The surface covered by the binder was mainly a helical stretch, rich in lysines and acidic residues, together with neighbouring strand residues of an ABM domain-containing protein from Ignavibacteria. The binder was a 124-residue nanobody (VHH).

Target sequence: MKYFITIWQYKINPERKDEFENLYGQSGEWITLFKKYKGYLKTELLKDLNNENTFLTLDYWDSKESFKYFKKNSVKEYSGIDKKGEDLTLSEKHIGEFTIKK

Starting design: QVQLVESVGGLVQPGDSLRLSCAASGPPVKIRVWAWFRQVPGKEREFVSHIMRTGFDLYADSVEGRFTISRDSAKRTVYLQMNTLAPEDTAAYYCAASTRRVEDYDSESSYDSWGQGTLVTVSS

Computed backbone of the complex, before any changes:
């Protein structure tokens, strides 16, 4: 069995870095939302060592189907958290969808 | 006011693919959500797909797996890739956008800008 991983790159507003790290961090609202859904495993927030205002999130789900279920059922809450984050980032780029051996 | 212009649709055969595009012009305000709706003559306009600025995408059950929505922020453009087209996909396709947060993604009232519509005909 393989996990499903979606990876995003964020270039953040450097004046709002702490807010970004709080929202996207382990105790933040994103992970709190994801934990409500079956199949969510974890999120890793990576800081680019060569570009201090660039971050990646790696979101782990036990299947693509679990991630699809989350998307279909979370639109309202997702949109609310997304609004809180939209001024914290200068750009958001979907790197891709991946699998990894469990 | 943001103005939306869809690409020209077309007449295709069952099983064919078609890609629609829709470009925004006017004020450089940030578009938060793009969507596609369609209207079969004589029926109400129905939701097809939406995509948020973060890439979060959703599809109506009738098109999931066959259609793909995508966007290009630099070009202020949304796309709809339609694969495995069938006669029941015949409709006028409308591009929509919102500069505001959208809770009811499948409701027409959630979107503040609309294209003129473009006809896609899949022969029977």

All structures were computed, and the effect of each sequence change was inferred from the predicted interface rather than measured. Residues were numbered sequentially along each chain, not by an antibody scheme. Each mutant carried one replacement in the binder and was compared with the best design so far.

The predicted grip of the p.Val102Leu mutant on the target was no tighter or looser than before. The starting design had no reliable modelled pose. In the mutant, Leu102 in CDR3 lay against target Val75 and its backbone hydrogen-bonded to target Ser79, but these contacts brought no clear advantage, and the starting design was retained.

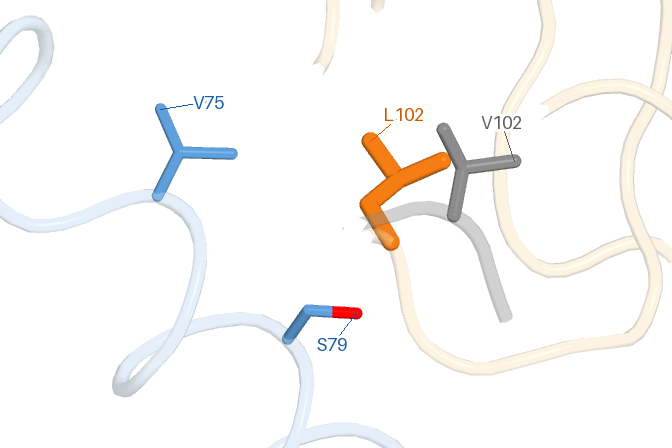
Close-up of p.Val102Leu, with the old side chain in gray, the new one in orange and target residues Val75 and Ser79 in blue. Throughout, dashed lines are the polar contacts of just the one model drawn; some don't hold up in repeat predictions, and the text doesn't count them.

Mutant p.Glu103Gly behaved in the model as a binder equivalent to the starting design. The replacement removed an acidic side chain from CDR3. Neither version could be placed on the target with confidence, so no contacts could be compared, and it was not kept.

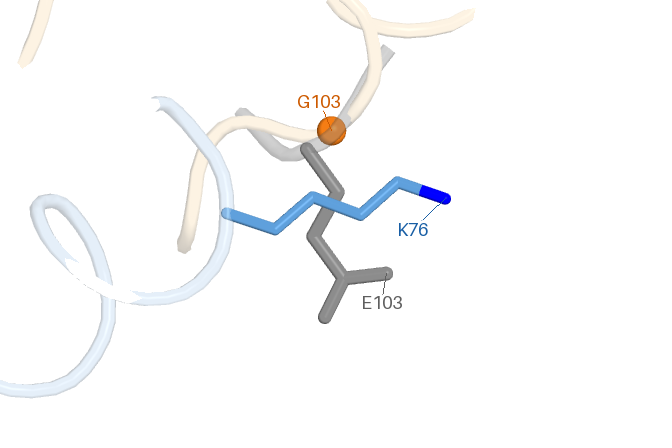
Close-up of p.Glu103Gly with target Lys76.

With p.Leu58Tyr, the binder was expected to bind the target less readily. A larger aromatic side chain took the place of a CDR2 leucine, but the pose was uncertain both before and after, leaving the decline unexplained. Leu58 stayed.

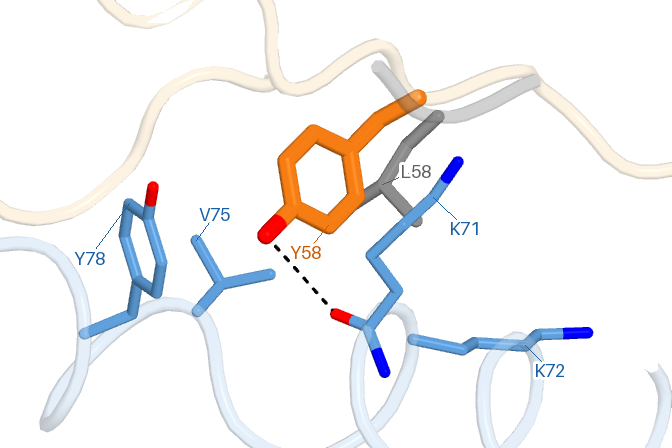
Close-up of p.Leu58Tyr with target Lys71, Lys72, Val75 and Tyr78.

Relative to the starting design, p.Arg101Tyr was predicted to enhance affinity. Where the arginine version had lacked a dependable pose, Tyr101 in CDR3 rested against target Asp82, Lys83 and Glu86 and hydrogen-bonded to Glu86. A tyrosine ring can lie along the carbon portions of charged side chains while its hydroxyl engages a carboxylate, which probably suited this mixed-charge patch. This mutant became the best design so far.

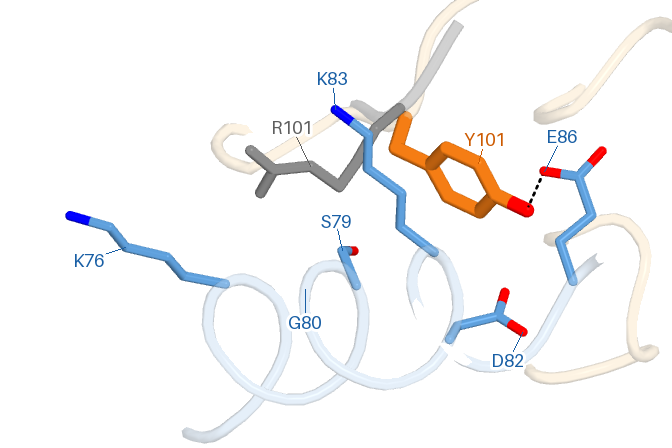
Close-up of p.Arg101Tyr with target residues including Asp82, Lys83 and Glu86.

The modelled grip of the p.Tyr101Glu mutant was looser than before. Glu101 touched target Ser79 and Lys83 but gave up the tyrosine's contacts with Asp82 and Glu86, including the hydrogen bond. Binder Met52 gained contact with target Ser79, while binder Lys30 lost its salt bridge to target Glu86. Loss of the ring and its reach to Glu86 was a likely cause, and Tyr101 was retained.

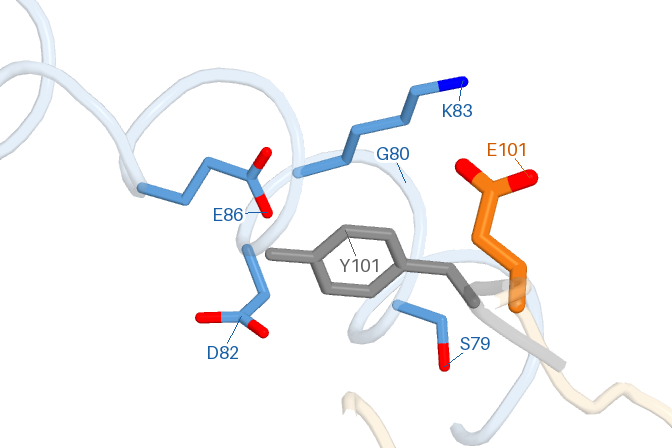
Close-up of p.Tyr101Glu with target residues including Ser79, Asp82, Lys83 and Glu86.

Mutant p.Asp57Tyr was modelled as a compromised binder. Asp57 in CDR2 had formed a salt bridge and a backbone hydrogen bond with target Lys71. Tyr57 kept only the backbone bond, while adding hydrogen bonds to target Thr6 and Glu97 and packing against Phe67, His94 and Glu97.

The rest of the interface also shifted. Binder Lys30 paired with target Asp87, and binder Thr54 traded its hydrogen bond to target Tyr78 for one to Asp82 and contact with Glu92. Binder Glu64 lost its salt bridge to target Lys72, and binder Tyr101 no longer packed against target Glu86. The new contacts apparently did not repay the lost ones, so Asp57 stayed.

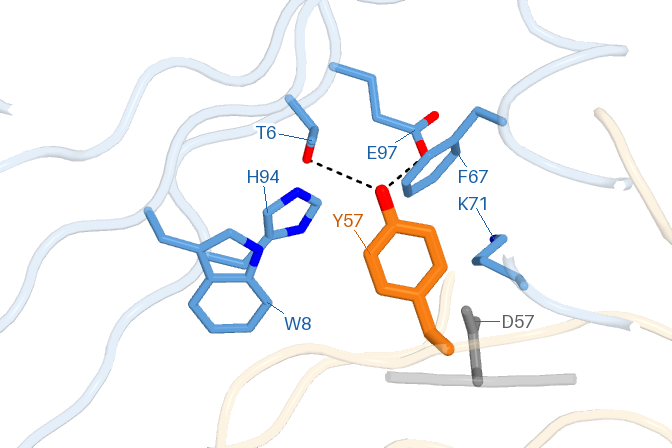
Close-up of p.Asp57Tyr with target residues including Thr6, Phe67, Lys71, His94 and Glu97.

When p.Glu103Gly was introduced into the design carrying Tyr101, the binder was predicted to bind more readily. Glu103 had lain against target Lys76, whereas Gly103 only grazed Val75 and Lys76, and the neighbouring binder Asp104 formed a salt bridge with Lys76. Removing the side chain may have let CDR3 settle more comfortably against the helix. The replacement was carried forward. Its earlier lack of effect suggested that a change can show its value only once the binder has a defined pose.

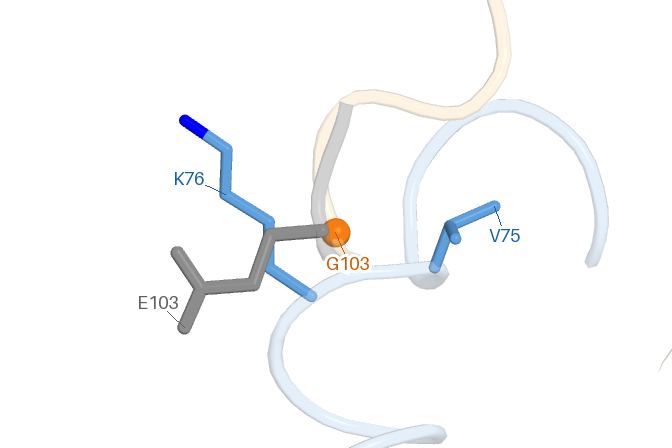
Close-up of p.Glu103Gly with target Val75 and Lys76.

Compared with the best design so far, p.Thr54Asn was computed to enhance affinity. Thr54 in CDR2 had hydrogen-bonded to target Tyr78. Asn54 preserved that bond and also reached the target's strand residues Trp8 and Glu92, so the slightly longer polar side chain appeared to add packing without sacrificing its partner. The salt bridge from binder Asp104 to target Lys76 disappeared, suggesting that it was dispensable. Asn54 joined Tyr101 and Gly103 in the best design so far.

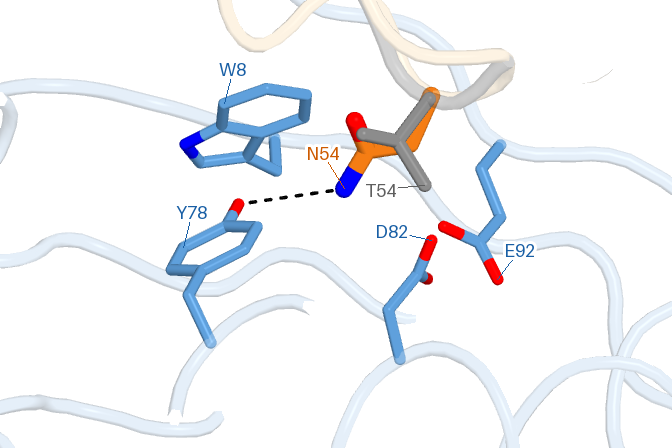
Close-up of p.Thr54Asn with target Trp8, Tyr78, Asp82 and Glu92.

The predicted grip of the p.Trp34Phe mutant was about the same as before. Neither aromatic residue at this CDR1 position made a consistent contact with the target, which fitted the lack of effect. Trp34 was kept.

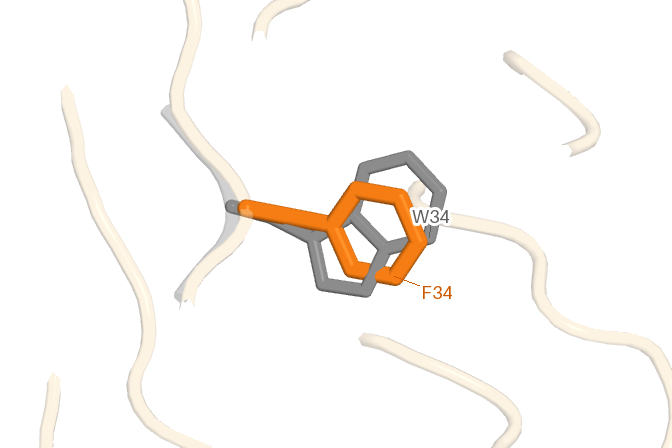
Close-up of p.Trp34Phe, with no target residue near enough to be drawn.

Mutant p.Asn54Met behaved in the prediction as a severely compromised binder. Met54 still packed against target Trp8 and Glu92 and added Tyr10, but the hydrogen bond to Tyr78 was gone. Binder Arg53 and Tyr101 gained contacts with target Asp82, while Tyr101 lost its packing on target Glu86 and binder Val102 lost its backbone hydrogen bond to target Ser79. Threonine and asparagine had both bonded to Tyr78, so the site seemed to need a compact polar residue more than extra hydrophobic surface. Asn54 was retained.

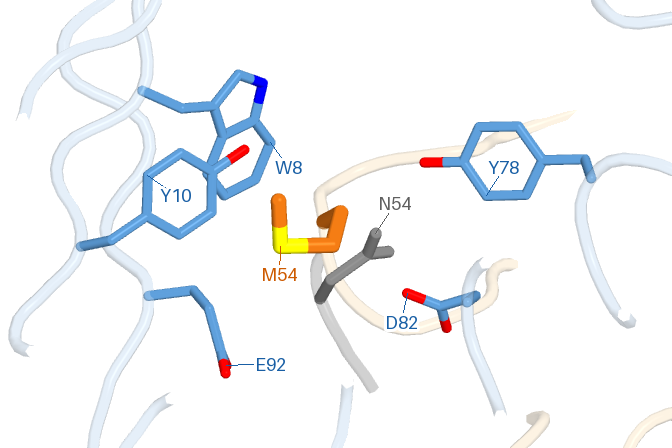
Close-up of p.Asn54Met with target Trp8, Tyr10, Tyr78, Asp82 and Glu92.

With p.Gly103Arg, the binder was expected to bind far less readily. In place of glycine's glancing contact with the helix, Arg103 brought a positive charge close to target Lys76. New contacts from binder Met52, Asn54 and Tyr101 to target Asp82 did not compensate. Because glycine had also outperformed glutamate here, bulk was probably unwelcome, with charge repulsion adding to the penalty for arginine. Gly103 stayed.

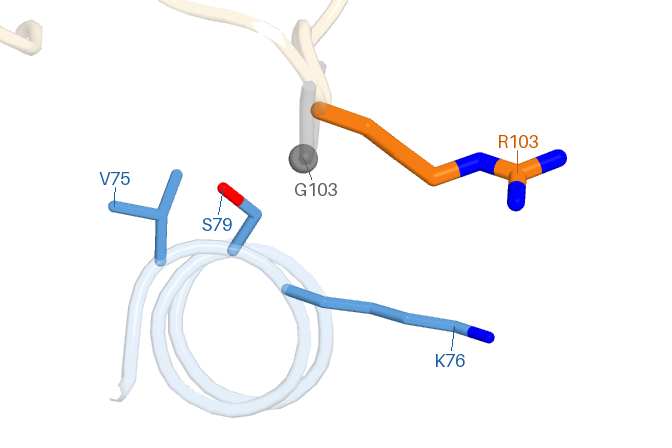
Close-up of p.Gly103Arg with target Val75, Lys76 and Ser79.

The p.Pro28Gly replacement was predicted to preserve affinity. Exchanging proline for glycine generally loosens a backbone, but this CDR1 position had no sustained contact with the target in either form. The replacement was not adopted.

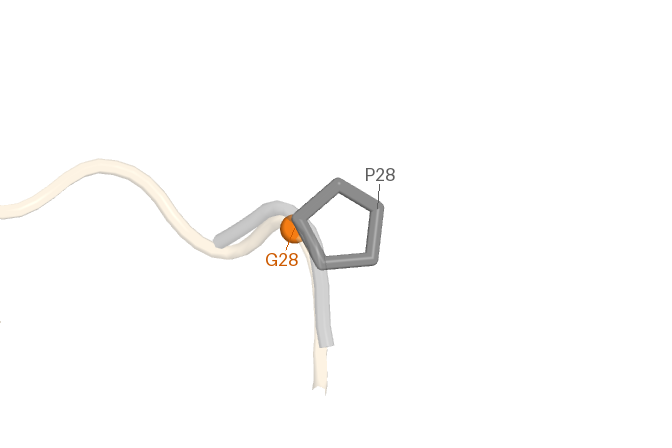
Close-up of p.Pro28Gly, with no target residue within drawing range.

The computed grip of the p.Tyr101Gln mutant was much looser than before. Like glutamate, Gln101 touched target Ser79 and Lys83 while losing the packing against Asp82 and Glu86 and the hydrogen bond to Glu86. Binder Met52 again gained contact with target Ser79. Since glutamine is neutral, negative charge could not account for both declines, and the missing tyrosine ring and hydroxyl offered the simpler explanation. Tyr101 was kept.

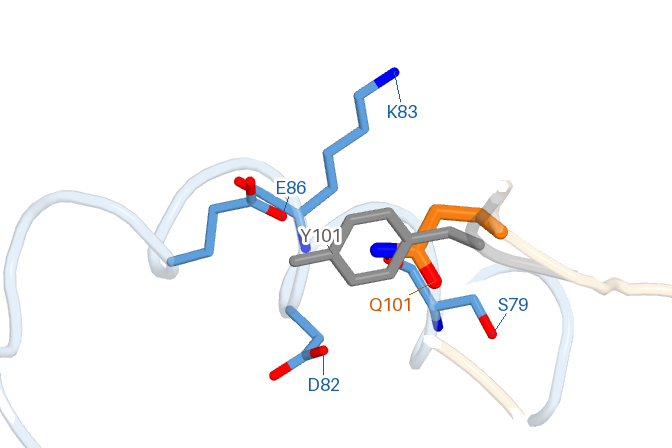
Close-up of p.Tyr101Gln with target Ser79, Asp82, Lys83 and Glu86.

Mutant p.Met52Tyr was modelled as a much poorer binder. Met52 in CDR2 had packed against target Tyr78. Tyr52 maintained that contact and added Ser79, but the salt bridge between binder framework residue Glu64 and target Lys72 was lost. The rigid ring may have shifted the binder where flexible methionine had fitted, although the contacts did not fully explain so large a drop. Met52 stayed.

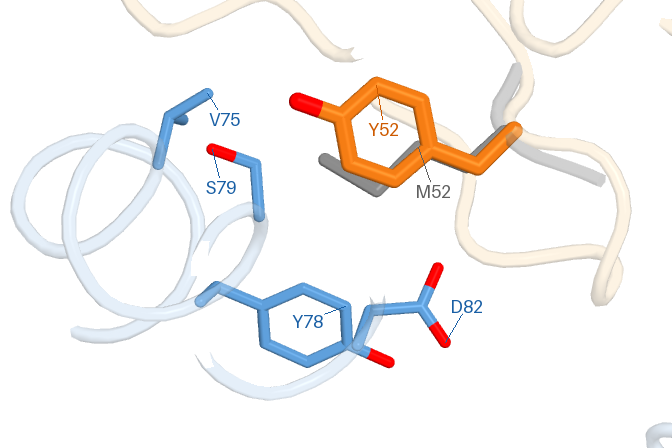
Close-up of p.Met52Tyr with target Val75, Tyr78, Ser79 and Asp82.

Carrying p.Leu58Ile, the binder was expected to bind about as before. Leu58 had lain against target Lys71, Lys72 and Val75, and Ile58 kept the latter two. Binder Met52 picked up contact with target Val75, while binder Tyr101 lost its packing against target Glu86. Either aliphatic side chain seemed adequate for this patch of valine and lysine carbon chains, and Leu58 was retained.

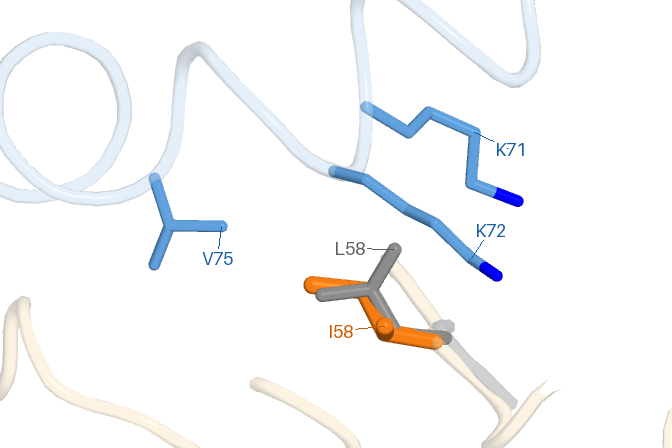
Close-up of p.Leu58Ile with target Lys71, Lys72 and Val75.

Against the best design so far, p.Arg53Lys was predicted to reduce affinity. Arg53 in CDR2 had formed salt bridges with target Asp82 and Glu92, hydrogen-bonded to the Asp82 backbone and packed against Glu86. Lys53 kept only the Glu86 contact. The charge was unchanged, so the loss probably reflected the ability of arginine's broad guanidinium group to engage several acceptors at once. Arg53 stayed.

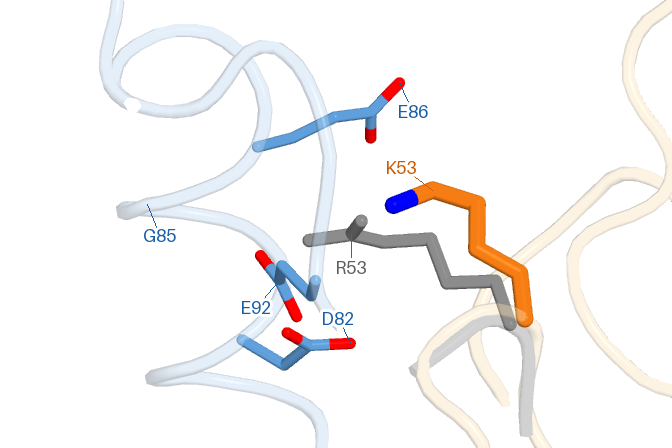
Close-up of p.Arg53Lys with target Asp82, Gly85, Glu86 and Glu92.

The best design overall combined p.Arg101Tyr, p.Glu103Gly and p.Thr54Asn. It was predicted to bind far better than the starting design, and its interface was modelled with confidence.

Final design: QVQLVESVGGLVQPGDSLRLSCAASGPPVKIRVWAWFRQVPGKEREFVSHIMRNGFDLYADSVEGRFTISRDSAKRTVYLQMNTLAPEDTAAYYCAASTRYVGDYDSESSYDSWGQGTLVTVSS

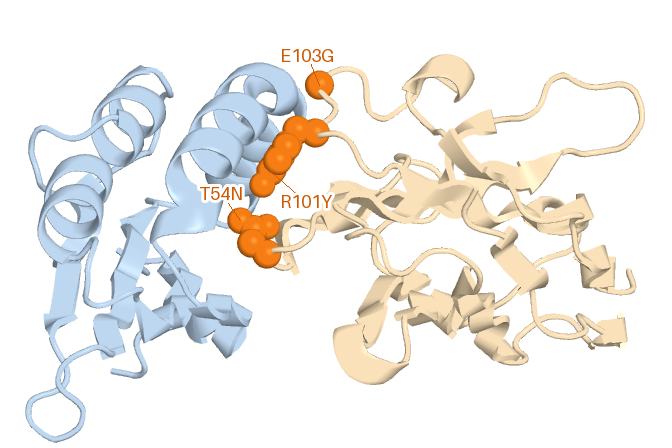
The whole final complex, with the target in pale blue, the binder in pale orange and side chains differing from the start as orange spheres.

Taken together, the predictions favored a binder that matched the charges at both ends of the target's helical stretch and packed closely between them. At the basic end, binder Asp57 paired with target Lys71, Asp61 with Lys72, and Glu64 with Lys68 and Lys72. At the acidic end, binder Lys30 and Arg32 paired with target Glu86, and Arg53 bridged Asp82 and Glu92. In between, binder Met52, Phe56, Leu58 and Tyr105 covered target Val75 and Tyr78, and the backbone of binder Val102 bonded to target Ser79. Of these binder positions, 30, 32, 56, 61, 64 and 105 were never varied, so their roles rested on modelled contacts alone.

Among the residues tried, the predictions favored tyrosine at binder position 101, glycine at 103, asparagine at 54, arginine at 53, aspartate at 57, methionine at 52 and leucine or isoleucine at 58. They disfavored losing the ring at 101, placing a long and especially a positive side chain beside target Lys76, introducing tyrosine at 52, 57 or 58, and trading the hydrogen bond to target Tyr78 for hydrophobic bulk. Additional contacts did not help when established salt bridges or hydrogen bonds were lost along the way.